Client: How does a binder grip a surface where methionine and valine side chains lie among acidic groups, cysteines and a loop histidine? That is the problem posed by this site on a DUF2695 domain-containing protein.

The target sequence is: MAVPPDKARRKQIRDQYKRAEREARAAALPMSREQLAELVEFVGDLVVSEGCDHTLRHTQVWIRAHDLEWTPIAGGLAELGGYCDCEVVMNCDPEDVFD

The starting minibinder, 82 residues long, is: NMTREEQIIATTAQIERLIGRYIRHKKVRKRAERQLADLEAEGAPAGKIERRRRKVAKIQIIEAGTLQRIFDLIAELERLLA

This is the structural model for those sequences.
Amino acid sequence: MAVPPDKARRKQIRDQYKRAEREARAAALPMSREQLAELVEFVGDLVVSEGCDHTLRHTQVWIRAHDLEWTPIAGGLAELGGYCDCEVVMNCDPEDVFD
Amino acid sequence: NMTREEQIIATTAQIERLIGRYIRHKKVRKRAERQLADLEAEGAPAGKIERRRRKVAKIQIIEAGTLQRIFDLIAELERLLA
Repeated sequence: MAVPPDKARRKQIRDQYKRAEREARAAALPMSREQLAELVEFVGDLVVSEGCDHTLRHTQVWIRAHDLEWTPIAGGLAELGGYCDCEVVMNCDPEDVFD
Repeated sequence: NMTREEQIIATTAQIERLIGRYIRHKKVRKRAERQLADLEAEGAPAGKIERRRRKVAKIQIIEAGTLQRIFDLIAELERLLA
């Protein structure tokens, strides 16, 4: 006789799924939480003051200034929905990626 | 130099892209505002609340700028179609 899933099992399945999503998001971006926080702060301040030209121009400046590899980071940002500087600010917040 | 017709096509395409971004900006802003309200209600540390508040403020400015850019492009399209 099959026993239907209980509340504890359904919660465990949801928690496993959420953890897997979080791990995949973090794995897609080769940056630490602190590096991403600094990036988002830097880009956000510049987007507010100078606007977004719908590219990653300010993001790229920061990444290169910190001697990080552009191509894998740009790919990771794209996975998170960050295709331009304003989207980096909007979609790539460290609390959403790592927490 | 782009022709008038090419300018119309390019301007229209840019308006479409920005409308999509604006719709997403509103969703992100509303979520960030809910998250801030939750932090305030649970009495989270002041530093965490302040960081979230700064994020909401930046999101609001970006959202408003995107909307303004859409209106500017609509005005440009009207000039091109006149």

Consultant: It has to cover the nonpolar groups while leaving the polar ones either water or a partner. Every structure and binding effect discussed here is a computed prediction rather than a measurement. Each mutant carries one replacement in the binder and is compared with the incumbent, the best design so far.

Client: How does binding shift, if at all, with Arg69 to Asp?

Consultant: It shifts sharply upward in the prediction. Arg69, in the binder's second helix, has no stable partner, whereas Asp69 hydrogen-bonds to His54 in a target loop. A short carboxylate probably complements that histidine better than a long, positive side chain does. This mutant becomes the incumbent.

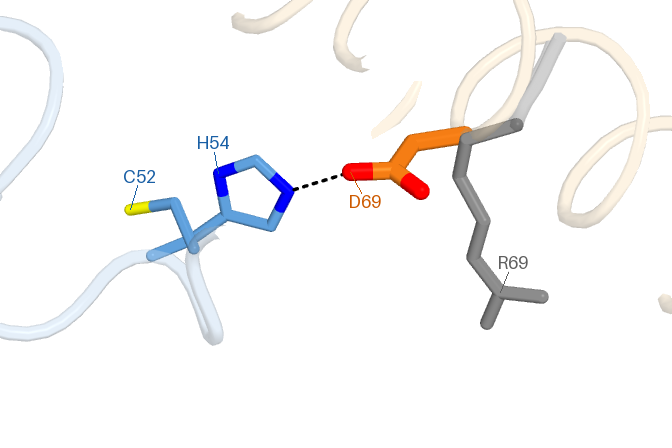
Arg69 to Asp near target Cys52 and His54, with the old side chain gray, the new one orange and target residues blue. Throughout, dashed lines are the polar contacts of just the one model drawn; a bond that most other predictions lack is treated as absent in the text.

Client: Quick check on Arg24 to Ala: gain, loss, or wash?

Consultant: A predicted wash. Arg24, in the binder's first helix, hydrogen-bonds to target Asn91, and alanine makes no lasting contact. That bond seems to add little, perhaps because water can take its place. Arg24 stays.

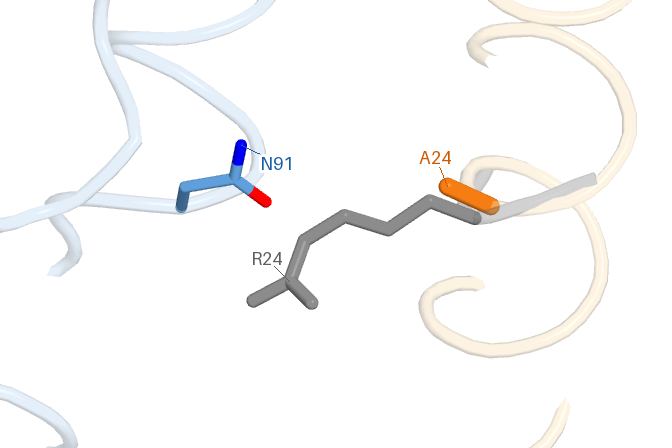
Arg24 to Ala beside target Asn91.

Client: Predict the direction in which Val28 to Tyr shifts affinity.

Consultant: Downward; predicted affinity drops steeply. Val28, in the first helix, rests against target Met90. Tyrosine touches both Met90 and Asn91 of the target and hydrogen-bonds to its Met90 backbone and Asp96. Those added contacts don't explain the loss, though the large ring may be costly to accommodate. Val28 stays.

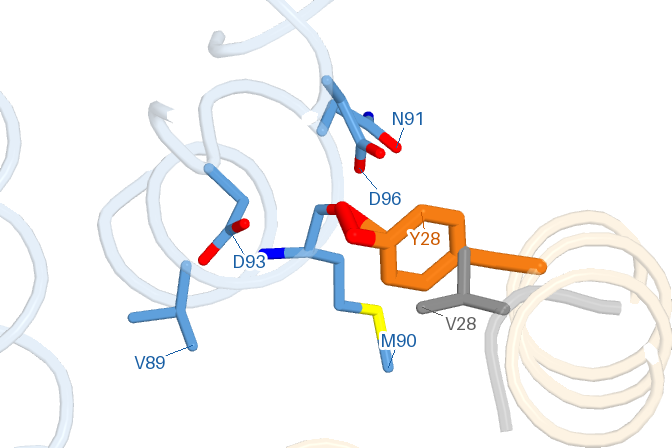
Val28 to Tyr with target Met90, Asn91 and Asp96.

Client: Is Arg21 to Val expected to keep, gain or lose binding?

Consultant: It is expected to gain a great deal. Arg21, in the first helix, hydrogen-bonds to target His54, lies against Cys84 and Cys86, and forms a salt bridge with Glu87. Valine simply packs against Glu87, while binder Arg17 takes over the salt bridge. Binder His25 also reaches target Cys86, and binder Ile62 meets target Val48. A compact residue may let its neighbors settle better. Val21 joins Asp69 in the incumbent.

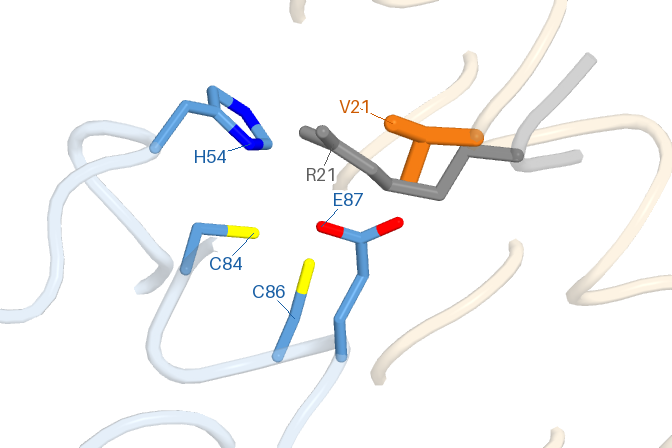
Arg21 to Val among target His54, Cys84, Cys86 and Glu87.

Client: Can you tell me how binding shifts with Leu18 to Ser?

Consultant: Computed binding shifts far downward. Leu18, in the first helix, leans on target His54, which serine only grazes. The binder changes position: its Val21 leaves target Glu87 for His54 and Cys84, and its Arg24 meets target Tyr83. The salt bridges from binder Arg17 and Arg52 to target Glu87 and Glu95 disappear. Leucine's bulk apparently helps seat the binder, and it is retained.

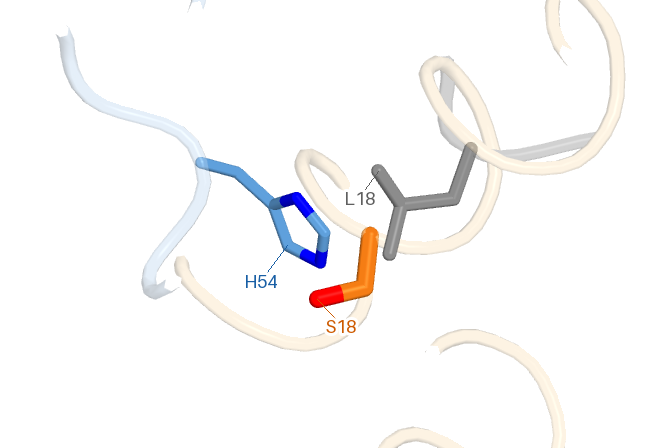
Leu18 to Ser beside target His54.

Client: And Leu18 to His: gain, loss, or wash?

Consultant: A large predicted loss. Histidine still contacts target His54, yet the binder again moves, losing the same salt bridges and its Val21 contact with target Glu87. Binder Arg24 now pairs with that glutamate, without rescuing the mutant. Taken with serine, this suggests that position 18 needs leucine's shape or nonpolar character as well as its reach. Leu18 stays.

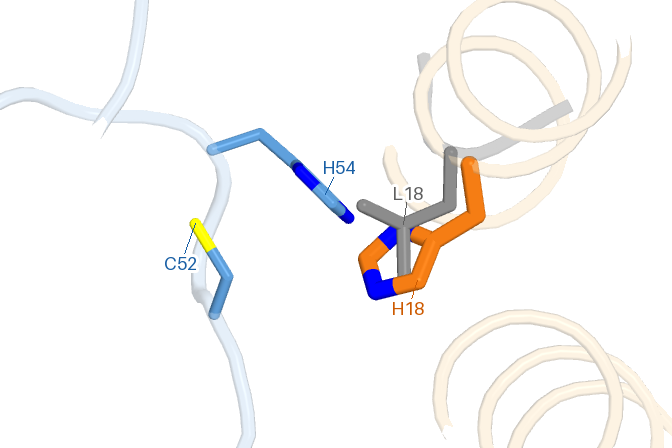
Leu18 to His near target Cys52 and His54, with the old binder laid onto the new pose.

Client: Which way does Lys58 to Tyr move affinity?

Consultant: Downward, and the modelled drop is large. Lys58, in the second helix, forms salt bridges with target Glu41 and Asp45 while lying against Val48. Tyrosine covers target Gly44 and Val48 and hydrogen-bonds to Asp45, but has no charge to offer the acids. That may be the cost, along with binder Ile62 losing its contact with target Val48. The incumbent keeps Lys58.

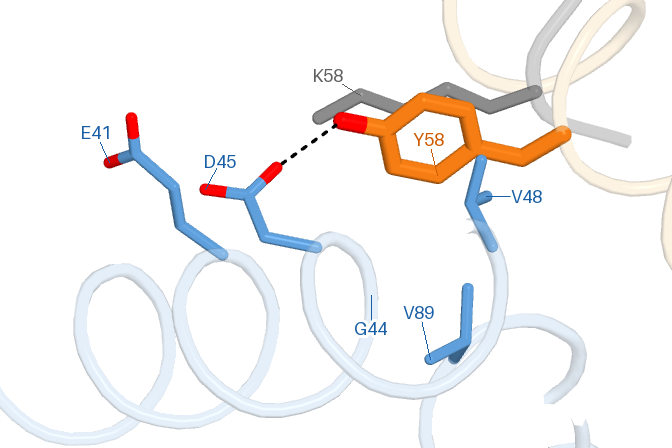
Lys58 to Tyr with target Glu41, Gly44, Asp45 and Val48.

Client: Should Arg52 to Lys keep, gain or lose binding?

Consultant: It is expected to keep it. Either side chain reaches from the second helix to form a salt bridge with target Glu95, so the two positive groups look interchangeable here. The incumbent is unchanged.

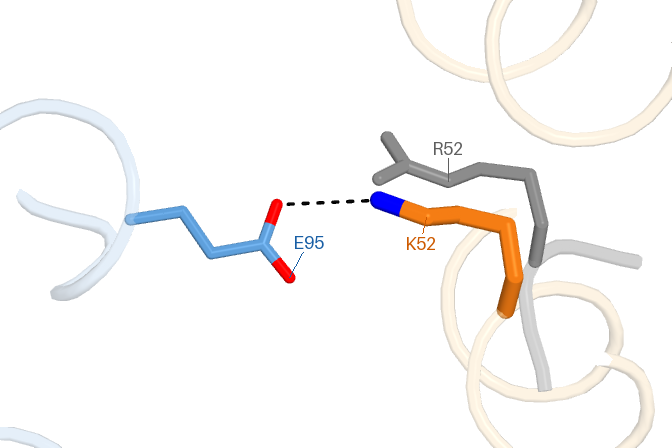
Arg52 to Lys opposite target Glu95.

Client: Does binding shift at all with Arg31 to Asn?

Consultant: Predicted binding hardly shifts. Arg31, in the first helix, has a salt bridge to target Asp96, while asparagine finds no consistent partner. The attraction may only just repay the cost of ordering a flexible side chain and displacing water. Arg31 remains.

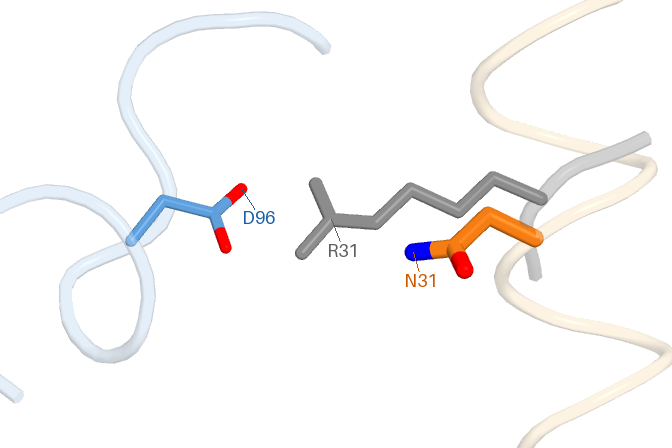
Arg31 to Asn opposite target Asp96.

Client: Gain, loss, or wash for His25 to Thr?

Consultant: A predicted loss. His25, in the first helix, sits against target Cys86 and Met90; the shorter threonine keeps only Met90. Binder Ile59 and Ile62 both lose contact with that methionine, and Ile62 trades target Val48 for Cys86. The histidine ring seems to support packing across both binder helices, and it stays.

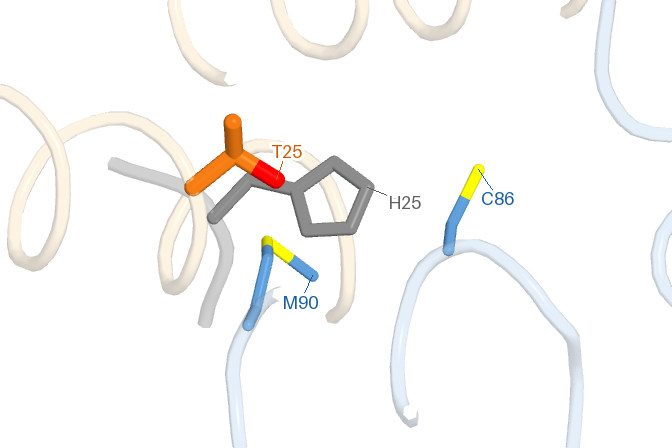
His25 to Thr against target Cys86 and Met90.

Client: Predict how Thr66 to His shifts affinity.

Consultant: Strongly downward, by computation. Thr66, in the second helix, only brushes target His54 and Cys86. Histidine makes fuller contact with His54, and binder Arg24 gains a salt bridge to target Glu87. These contacts leave the loss unexplained, although crowding near the target loop is possible. Thr66 is kept.

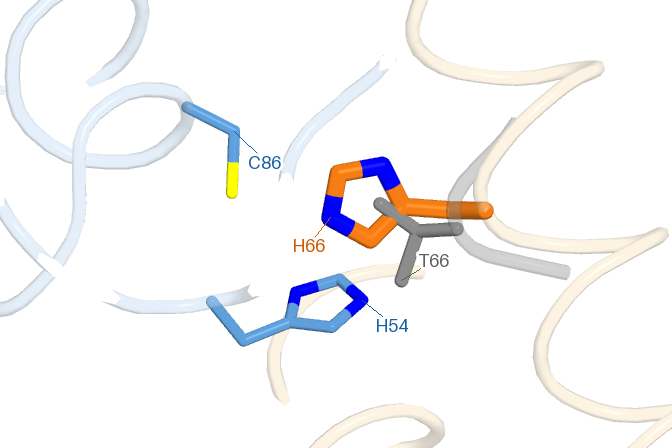
Thr66 to His near target His54 and Cys86.

Client: Is His25 to Met likely to keep, gain or lose binding?

Consultant: It is predicted to lose heavily. Methionine preserves the contacts with target Cys86 and Met90, but binder Ile62 comes away from Met90, as it does in the threonine mutant. Touching the same residues appears insufficient; histidine's rigid ring or its polarity may matter. His25 remains.

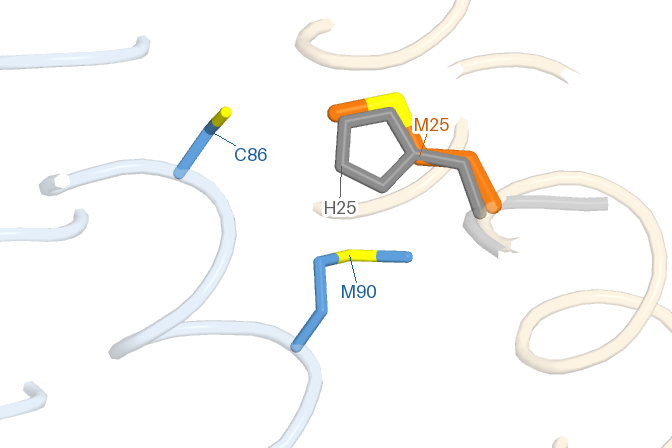
His25 to Met against target Cys86 and Met90.

Client: How does binding respond to Ile59 to Tyr?

Consultant: It shifts upward in the prediction. Both side chains reach from the second helix to target Met90, and an aromatic face may suit methionine's polarizable sulfur better. Binder His25 also gains contact with target Glu87, and binder Lys58 with target Val89. However, Lys58 gives up its salt bridges and binder Ile62 leaves target Val48, so losing those contacts is unlikely to explain fully the result for Lys58 to Tyr. Tyr59 enters the incumbent.

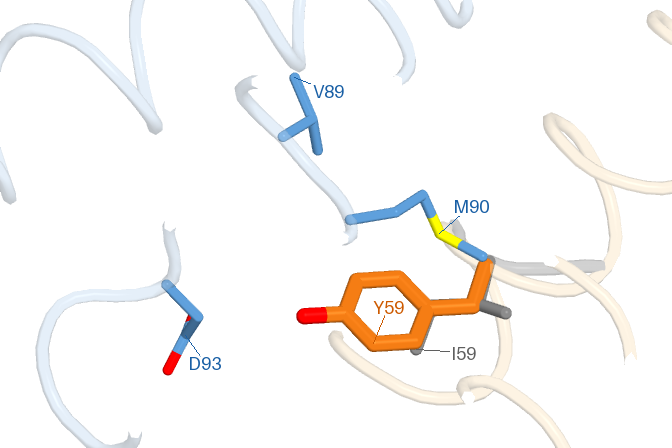
Ile59 to Tyr with target Val89, Met90 and Asp93.

Client: Quick check on Arg31 to Ser: gain, loss, or wash?

Consultant: A wash, as modelled. Like asparagine, serine drops the salt bridge to target Asp96 and forms nothing durable instead, which strengthens the inference that this pairing is dispensable. The incumbent stands.

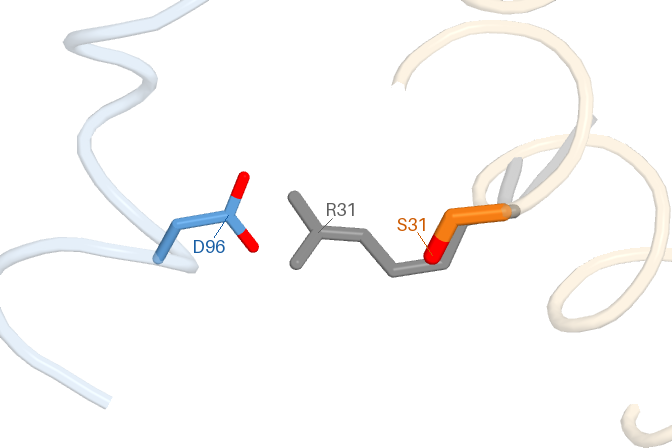
Arg31 to Ser opposite target Asp96.

Client: In which direction does Arg24 to Asn shift affinity?

Consultant: Neither; predicted affinity is about the same. Asparagine keeps the hydrogen bond to target Asn91 but loses arginine's packing against it. With alanine also tolerated, this position seems to contribute little. Arg24 is retained.

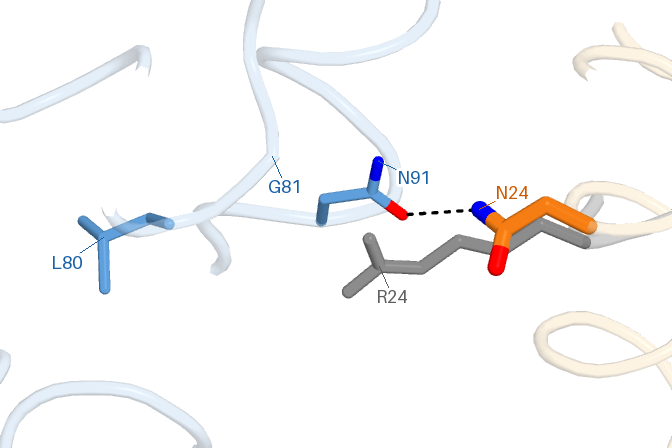
Arg24 to Asn near target Leu80, Gly81 and Asn91.

Client: Would you expect Val21 to Ile to keep, gain or lose binding?

Consultant: It is expected to keep it. Isoleucine rests on target Glu87 as valine does, while binder Arg17 exchanges its salt bridge to that glutamate for a hydrogen bond to the backbone of target His54. There appears to be room for the extra carbon, but no reward. Val21 stays.

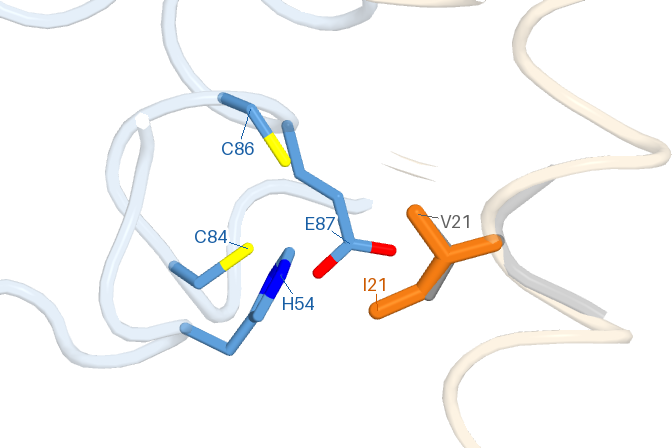
Val21 to Ile among target His54, Cys84, Cys86 and Glu87.

Client: Which design ranks best overall?

Consultant: The one combining Arg69 to Asp, Arg21 to Val and Ile59 to Tyr. Its predicted binding is far better than that of the starting design, and its interface is modelled with confidence.

Its sequence is: NMTREEQIIATTAQIERLIGVYIRHKKVRKRAERQLADLEAEGAPAGKIERRRRKVAKYQIIEAGTLQDIFDLIAELERLLA

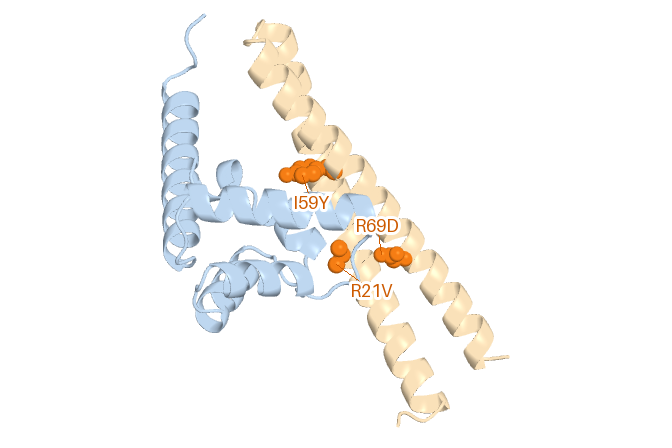
The final complex, with the target pale blue, the binder pale orange and the changed side chains Val21, Tyr59 and Asp69 as orange spheres.

Client: So what does this target want from a binder?

Consultant: The predictions favor a close fit around target His54 and Met90. Near His54, that means a short acidic hydrogen-bond partner at binder position 69, nonpolar leucine at 18 and a small residue such as threonine at 66. Against target Glu87, they favor valine or isoleucine at binder position 21. Around Met90, they prefer the binder's compact Val28, the ring of His25 and aromatic Tyr59. Binder Lys58, Ile61 and Ile62 cover the target's valines, though no mutant tests those isoleucines.

Some polar positions look more forgiving: binder positions 24 and 31 accept smaller neutral residues, and 52 takes lysine as readily as arginine. The predictions argue against arginine at 21 or 69, serine or histidine at 18, threonine or methionine at 25, tyrosine at 28 or 58, and histidine at 66. They favor side chains that suit their neighbors, even when a bulkier alternative touches more of the target.